Q: The target is a protostome lysozyme, with this sequence: MFSKLLILAALLGTTLANTCLHCICQVESGCKPIGCHMDVGSLSCGYYQIKLPYYEDCGQPGKRSGESTETAWKRCANEYSCATTCVENYIKRYGFECPGKGSCQKTARIHNGGPRGCQNSGTEGYWNKVHSCCGCS

The starting binder is a nanobody, numbered sequentially rather than by an antibody scheme: EVQLVESGGGLVQPGRSLTLSCAASGFTFSKASMGWYRQAPGKQRELVAAIYLTTTRYADSVKGRFTISRDNAKNSIYLQMNSLRPEDTALYYCAALVYENGEFTLYWGQGTQVTVSS

In silico complex, binder last:
Amino acid sequence: MFSKLLILAALLGTTLANTCLHCICQVESGCKPIGCHMDVGSLSCGYYQIKLPYYEDCGQPGKRSGESTETAWKRCANEYSCATTCVENYIKRYGFECPGKGSCQKTARIHNGGPRGCQNSGTEGYWNKVHSCCGCS
Amino acid sequence: EVQLVESGGGLVQPGRSLTLSCAASGFTFSKASMGWYRQAPGKQRELVAAIYLTTTRYADSVKGRFTISRDNAKNSIYLQMNSLRPEDTALYYCAALVYENGEFTLYWGQGTQVTVSS
Repeated sequence: MFSKLLILAALLGTTLANTCLHCICQVESGCKPIGCHMDVGSLSCGYYQIKLPYYEDCGQPGKRSGESTETAWKRCANEYSCATTCVENYIKRYGFECPGKGSCQKTARIHNGGPRGCQNSGTEGYWNKVHSCCGCS
Repeated sequence: EVQLVESGGGLVQPGRSLTLSCAASGFTFSKASMGWYRQAPGKQRELVAAIYLTTTRYADSVKGRFTISRDNAKNSIYLQMNSLRPEDTALYYCAALVYENGEFTLYWGQGTQVTVSS
């Protein structure tokens, strides 16, 4: 029992580490659907505190036929799987702006600071919080 | 195993055109972000162009002269380089940004040399 658990724990230890996106979610909202609030002159919504232009750039996941982009954005941002898809799509679009950085650093800094986030020293503090949560590069 | 194989580099005169190709394998090509980087002697590697789905981006220094395209059926991207200048001389790398198991990994090809010289 213990030797099998120790082997499984060693193998699972790498799979039980907090993921980058989980830690971004934690830093943004405590990983909860906290609705919208004003942040630096515009609304940020939900699990990852997504702004409307971000939702537009990530391909508007979950948007229904005939629905306004604003309604779709607010709903998607407050649904964990939809919001996570939006963040992933955003980094797929802009991740090339961040060569030479590890996966989580590029994700966090682009999420926080937009397409040029890795060149913006203002995103370093945000990255430090995410890194402290996951230990990810 | 991810493989990126560039081709089409060479020596060209200023003002001429060249097309680079990159054949990719080992990942779901249609879902990956693809791009071209270049590195001139003594300089840092810089992004030249990127494509994700139908969205393209270019470095300011090549905008209007270079065009990136992708062909999902051939698992390939291309860089059409027009009006070439001596400052475009560099080793050109194909790159893929692949998302697997919650992580973005940037893969590189071996590079193809472009030399613009009279």

A: Every structure and binding outcome discussed here is a computational prediction, not a measurement.

Q: Would the binder bind better or worse after Ala50Val and Tyr52Thr, both in CDR2?

A: Better, by prediction. Val50 keeps alanine's contact with target Phe96 and offers it more hydrophobic surface. Thr52 only grazes target Lys92 and Arg93, where tyrosine rests against both. Valine may supply the gain, but this mutant cannot separate the two replacements. Both carry forward in the current lead.

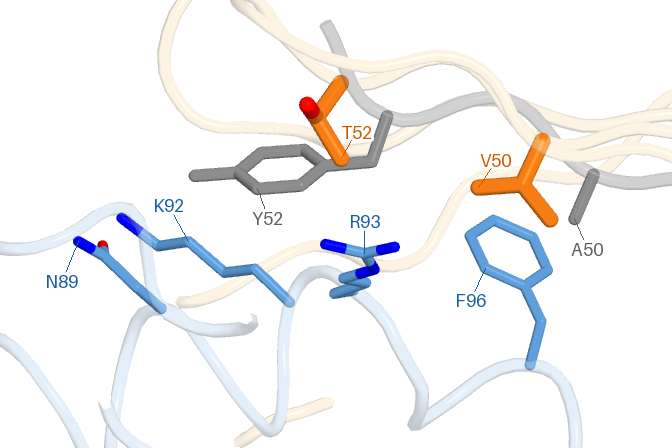
Ala50Val and Tyr52Thr near target Lys92, Arg93 and Phe96, with old side chains gray, new ones orange and target residues blue. In every panel, a dashed line is a polar contact in that particular model; the discussion ignores those that don't recur across predictions.

Q: After Ala95Val, at the start of CDR3, how well does this binder bind?

A: Probably far less well than the current lead, as no reliable complex is predicted. Ala95 sits against target Phe96, and there may be no room for valine's two extra methyl groups. Alanine stays.

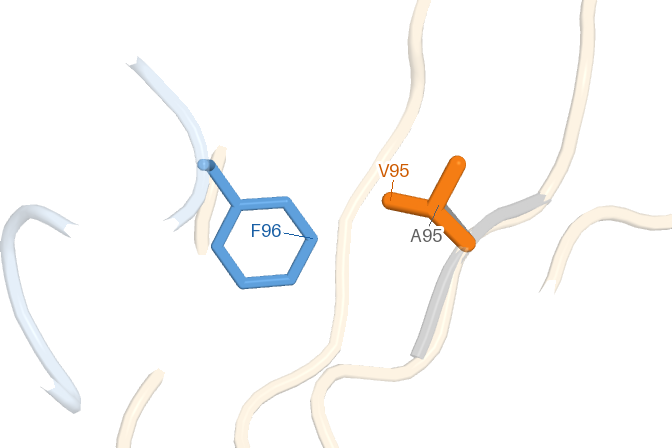
Ala95Val overlaid on the lead's pose, beside target Phe96.

Q: Does pairing Ser33Tyr in CDR1 with Leu97Trp in CDR3 improve binding, or is it a liability?

A: It's a major predicted liability. In the current lead, Ser33 hydrogen-bonds to the backbone of target Lys92 and touches Phe96, while Leu97 lies against target Lys92, Gly95, Phe96 and Lys106. Two large aromatics may overcrowd this patch, though the mutant has no dependable pose to confirm it.

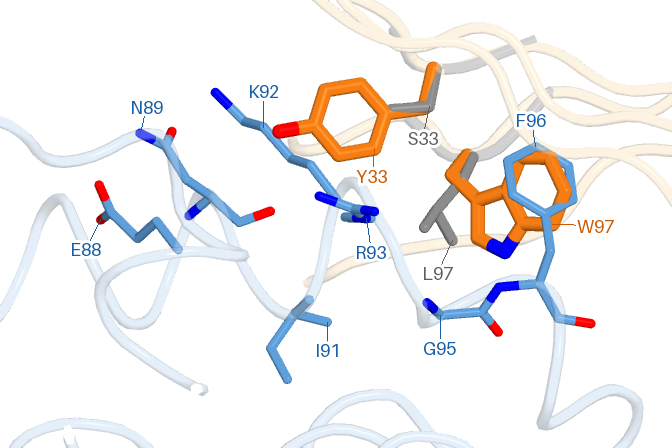
Ser33Tyr and Leu97Trp overlaid on the lead's pose, near target Lys92, Gly95 and Phe96.

Q: Does the CDR1 mutant Gly35Trp lose or gain affinity relative to the current lead?

A: It loses a great deal of predicted affinity, and its placement becomes uncertain. Gly35 lies just within reach of target Phe96, so an indole here could take the space that the target's ring needs.

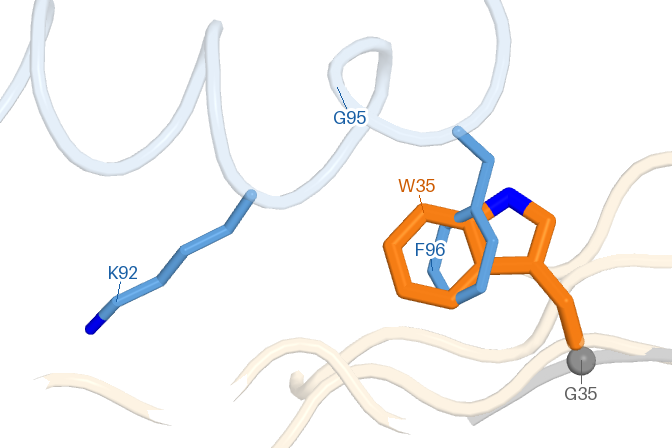
Gly35Trp overlaid on the lead's pose, with target Lys92, Gly95 and Phe96.

Q: Would binding be better or worse with Ser33Ile plus Phe104Tyr in CDR3?

A: Much worse, with no convincing complex predicted. Isoleucine removes the hydroxyl that bonds to the backbone of target Lys92. Binder Phe104 lies against target Glu88, Ile91 and Lys92, and its backbone hydrogen-bonds to Ser103; tyrosine adds a polar group to that packed ring. Either replacement could be responsible.

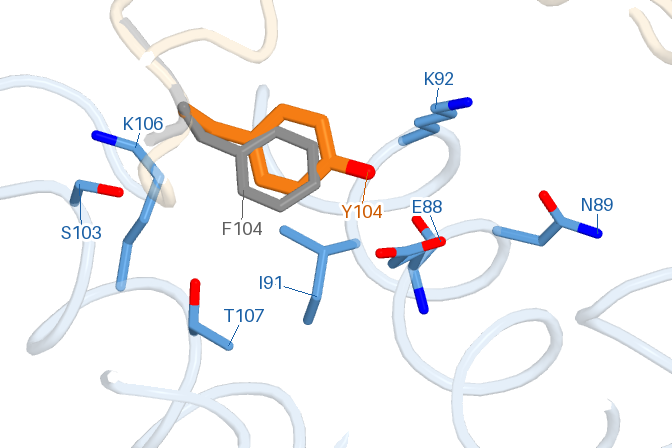
Phe104Tyr overlaid on the lead's pose, near target Glu88, Ile91, Lys92 and Ser103.

Q: How well does it bind after Ser33Tyr together with Tyr99Asp in CDR3?

A: Far less well, the prediction suggests, and no clear pose emerges. Binder Tyr99 hydrogen-bonds to target Glu88 and leans on Glu88 and Lys92. Aspartate would remove the ring and bring a negative charge near that glutamate, while tyrosine may be too large for Ser33's place beside target Phe96.

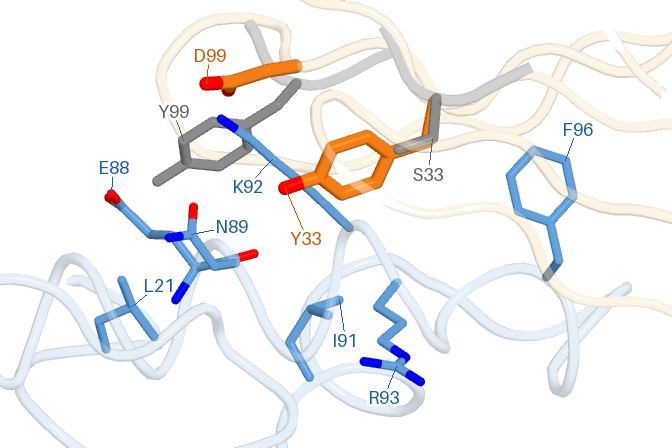
Ser33Tyr and Tyr99Asp overlaid on the lead's pose, near target Glu88, Lys92 and Phe96.

Q: Do Arg57Asp in CDR2 and Leu106Phe in CDR3 improve binding, or are they a liability?

A: They improve predicted binding. Binder Arg57 has a salt bridge to target Glu97, a contact with Tyr94 and a hydrogen bond to the Arg93 backbone, but it also sits near Arg93's positive charge. Asp57 trades all this for a salt bridge with Arg93. Phe106 covers target Phe96 and Pro99 as leucine does, and its flat face may suit those rings better. Neither replacement can take sole credit, and both join the current lead.

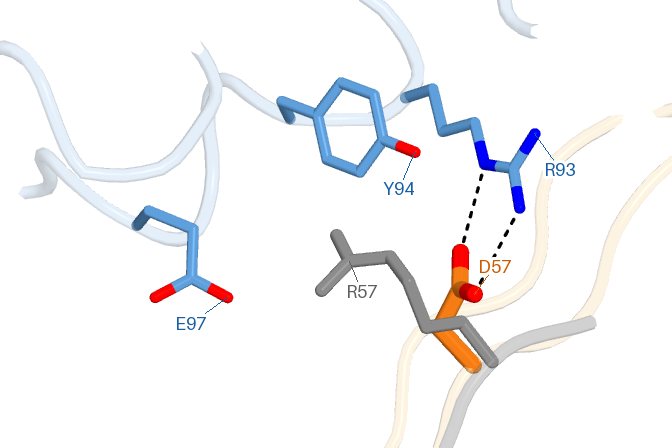
Arg57Asp with target Arg93, Tyr94 and Glu97.

Q: Does Thr52Tyr, restoring the original CDR2 residue, lose or gain affinity?

A: It gains predicted affinity, and this mutant becomes the current lead. Thr52 rests only on target Arg93, whereas tyrosine spans Lys92 and Arg93, whose long side chains offer a ring plenty of surface. That apparently outweighs binder Asp57 losing its salt bridge and sitting near the like-charged target Glu97. Binder Ser33 also eases away from target Phe96 as Ala95 closes in. In hindsight, Val50 looks the likelier source of the gain when paired with Thr52.

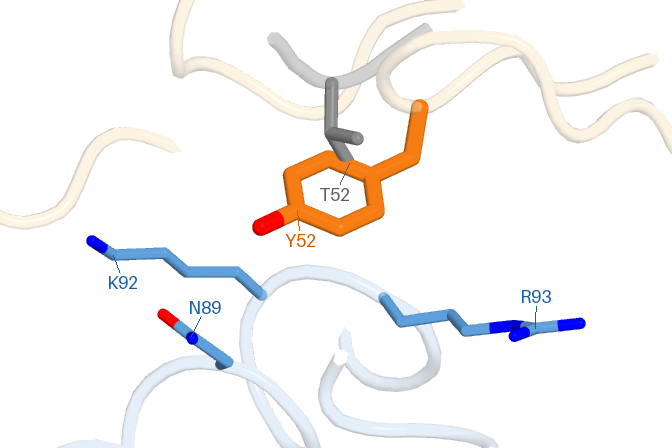
Thr52Tyr with target Asn89, Lys92 and Arg93.

Q: Would it bind better or worse after Ala95Leu and Tyr99Pro?

A: Far worse, by prediction, with no trustworthy pose. Leucine may crowd target Phe96, as suspected for valine at this position. Proline cannot reproduce tyrosine's hydrogen bond to target Glu88 or its broad contact with Lys92, and it could also reshape CDR3.

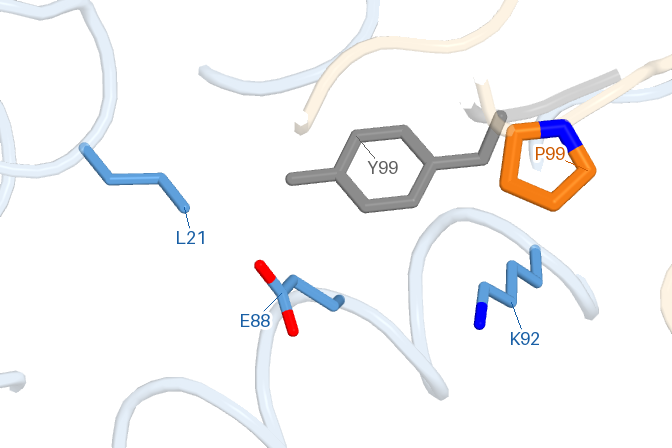
Tyr99Pro overlaid on the lead's pose, with target Leu21, Glu88 and Lys92.

Q: After Phe106Thr alone, how well does it bind?

A: It is expected to bind much less well. Phenylalanine covers target Phe96 and Pro99, but threonine merely brushes Phe96 and Lys106. Binder Tyr37 loses its contact with Pro99 too. Polar contacts appear elsewhere, including the salt bridge from Asp57 to target Arg93, yet do not compensate. Position 106 seems to need a large hydrophobic side chain.

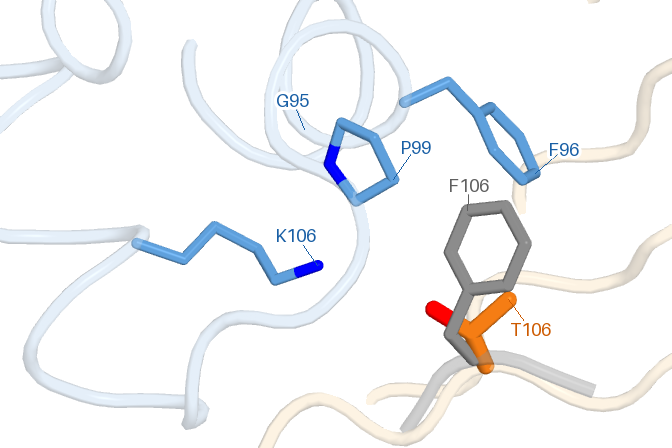
Phe106Thr with target Gly95, Phe96, Pro99 and Lys106.

Q: Is Val50Leu with Leu97Glu an improvement or a liability?

A: A severe liability in the prediction, which finds no settled binding mode. Both original residues touch target Phe96. Leucine may overfill position 50, and glutamate would put a charge against the ring, a cost that nearby target Lys106 may not repay.

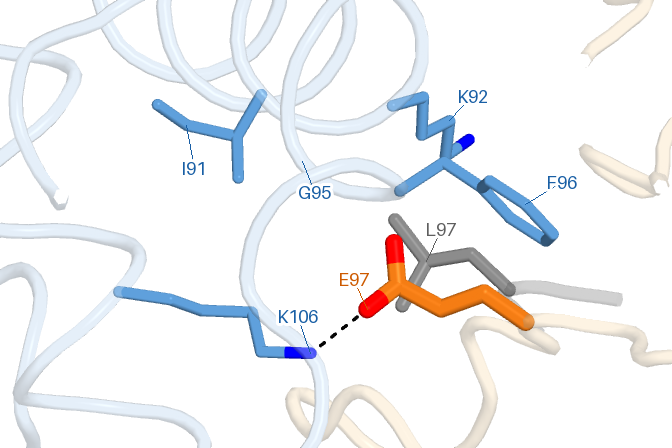
Leu97Glu near target Gly95, Phe96 and Lys106.

Q: Does the CDR1 mutant with Ser33Trp and Gly35Asp lose or gain affinity?

A: Predicted affinity falls sharply, and the binder cannot be placed with confidence. In the current lead, both small residues only skim target Phe96. Tryptophan's bulk or a partly buried aspartate could each disrupt that close approach.

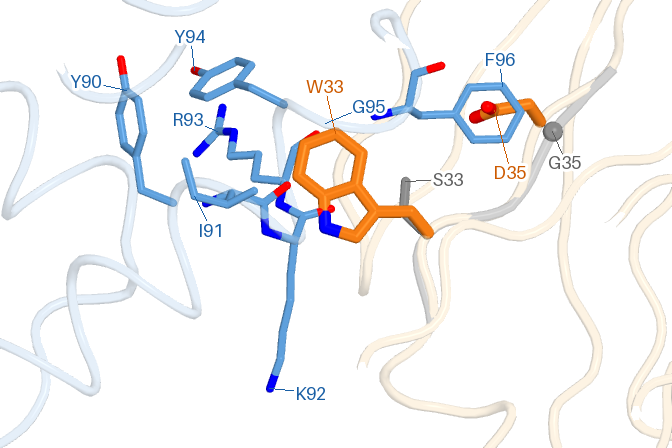
Ser33Trp and Gly35Asp overlaid on the lead's pose, near target Lys92, Arg93 and Phe96.

Q: Would binding be better or worse after Phe104Tyr and Phe106Val?

A: Much worse, and the predicted pose is unreliable. Binder Phe104 sits on target Ile91, Lys92 and Ser103, and Phe106 on target Phe96 and Pro99. Valine may be too short at 106, as threonine appears to be, though the added hydroxyl at 104 could contribute.

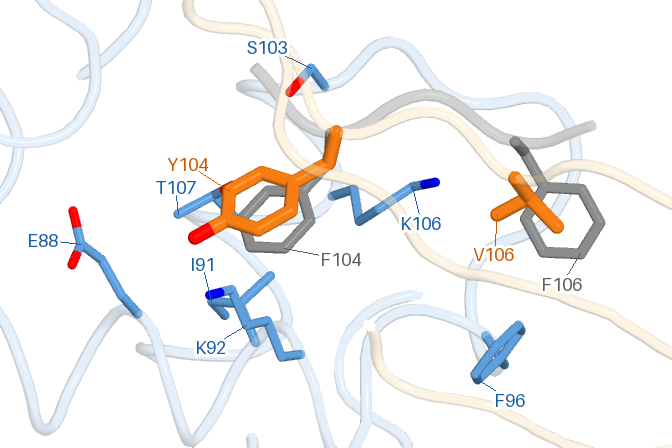
Phe104Tyr and Phe106Val near target Ile91, Lys92, Phe96 and Ser103.

Q: How well does it bind after Ser33Gly?

A: Far less well than the current lead, by prediction. Serine only lightly touches target Lys92, Arg93 and Phe96, and glycine still grazes Lys92 and Phe96. Elsewhere, binder Ala95 loses target Phe96 while Tyr52 gains a hydrogen bond to target Asn89. These shifts do not explain so large a drop; glycine may make CDR1 too flexible.

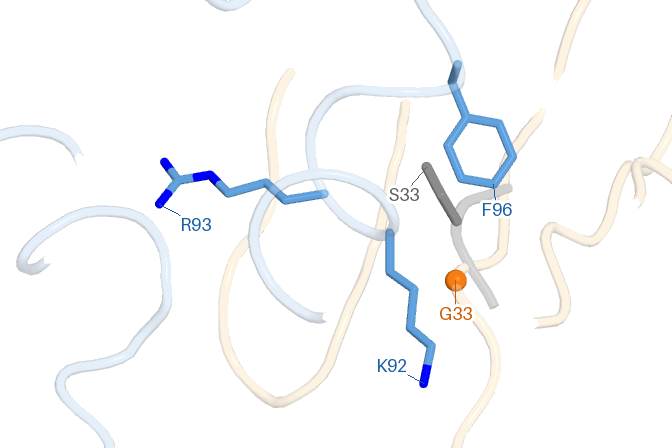
Ser33Gly with target Lys92, Arg93 and Phe96.

Q: Does Leu97Gly with Phe104Tyr improve binding, or is it a liability?

A: It's a predicted liability, though not a drastic one. Glycine gives up leucine's contacts with target Gly95 and Lys106 and scarcely reaches Phe96. Tyr104 keeps target Ile91 but leaves Lys92, touching Gly95 and Lys106 and hydrogen-bonding to the Phe96 backbone. It seems to fill some of the space that leucine vacates, which may soften the loss.

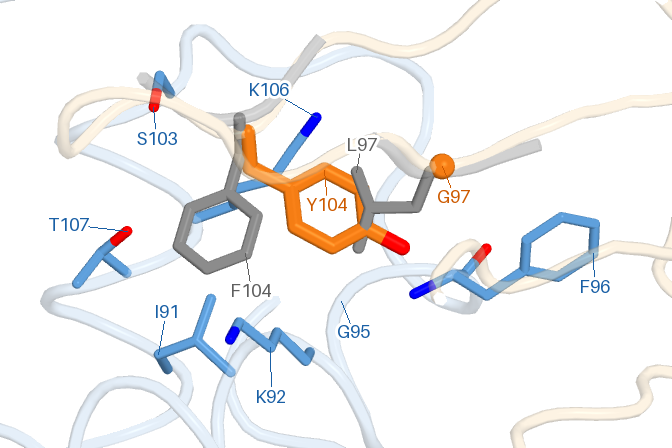
Leu97Gly and Phe104Tyr near target Ile91, Gly95, Phe96 and Lys106.

Q: Is affinity lost or gained with Ser33Gln and Tyr52Phe?

A: Much is lost in the prediction, and no credible complex forms. Phenylalanine retains the ring that lies on target Lys92 and Arg93 but lacks the hydroxyl. Glutamine may be too long for serine's place near target Phe96. That fits the other enlargements at 33, although none is tested alone.

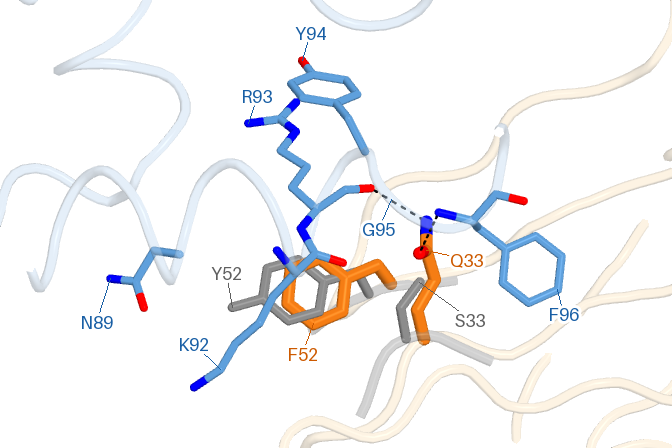
Ser33Gln and Tyr52Phe near target Asn89, Lys92, Arg93 and Phe96.

Q: Would the binder bind better or worse after Phe104Trp?

A: Far worse, according to the prediction. Tryptophan keeps the contacts with target Ile91, Lys92 and Ser103, reaches Lys106 and adds a hydrogen bond to Thr107. Binder Tyr99 does lose its contact with target Lys92, so the larger ring may disturb its neighbours, but the contacts leave the size of the loss unexplained.

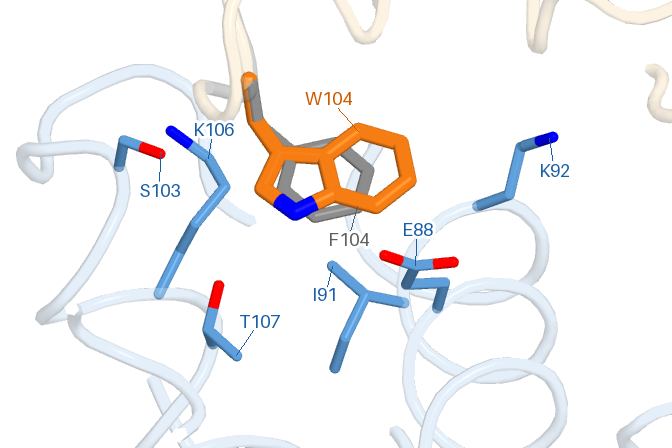
Phe104Trp near target Ile91, Lys92, Ser103, Lys106 and Thr107.

Q: After Leu97Gly and Phe106Thr, how well does it bind?

A: It is expected to bind much more weakly. Gly97 hardly meets target Phe96. Thr106 still touches that ring and hydrogen-bonds to target Lys106, but no longer reaches Pro99, and binder Tyr99 loses its hydrogen bond to target Glu88. Removing two hydrophobic side chains probably leaves Phe96 poorly enclosed.

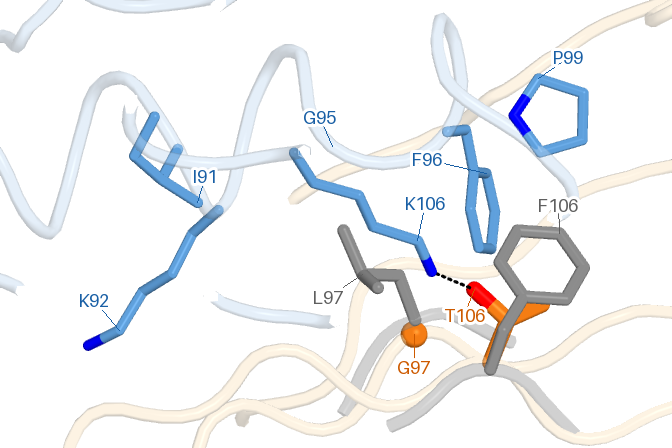
Leu97Gly and Phe106Thr near target Gly95, Phe96, Pro99 and Lys106.

Q: Which design is best overall?

A: The current lead, carrying Ala50Val, Arg57Asp and Leu106Phe, with Tyr52 restored. Its interface is confidently modelled, and it is predicted to bind far better than the starting nanobody. Its sequence is: EVQLVESGGGLVQPGRSLTLSCAASGFTFSKASMGWYRQAPGKQRELVAVIYLTTTDYADSVKGRFTISRDNAKNSIYLQMNSLRPEDTALYYCAALVYENGEFTFYWGQGTQVTVSS

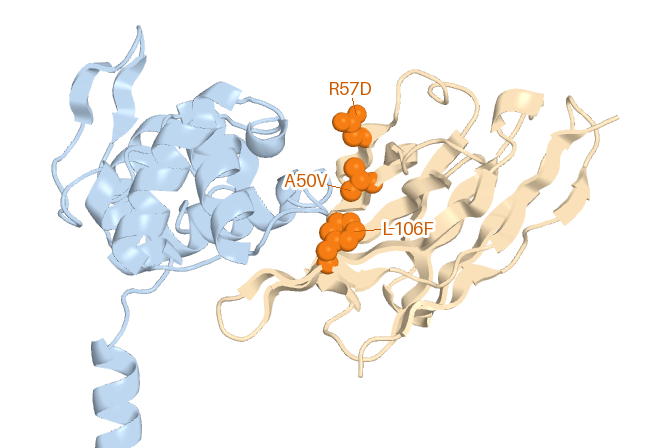
The whole final complex, with the target pale blue, the binder pale orange and the side chains of Val50, Asp57 and Phe106 as orange spheres.

Q: What does this target want from a binder?

A: The predictions favor a fitted hydrophobic pocket around target Phe96. The binder builds it from framework Tyr37 and Leu47 together with Val50, Ala95, Leu97 and Phe106, and Tyr37 also hydrogen-bonds to the Phe96 backbone. Positions 97 and 106 appear to need substantial nonpolar side chains, with 106 reaching target Pro99. Positions 35 and 95 do best small, and serine beats every alternative tried at 33.

Along the neighbouring target helix, the predictions favor aromatics: Tyr52 on target Lys92 and Arg93, Tyr99 hydrogen-bonded to target Glu88, and phenylalanine rather than tryptophan at 104, against target Ile91 and Lys92. The case for binder Asp57 is weaker, since it arrives with Phe106 and its salt bridge does not persist.

They argue against crowding the pocket, trimming its hydrophobic walls or putting charge inside it, and extra hydrogen bonds elsewhere are no assurance of better predicted binding.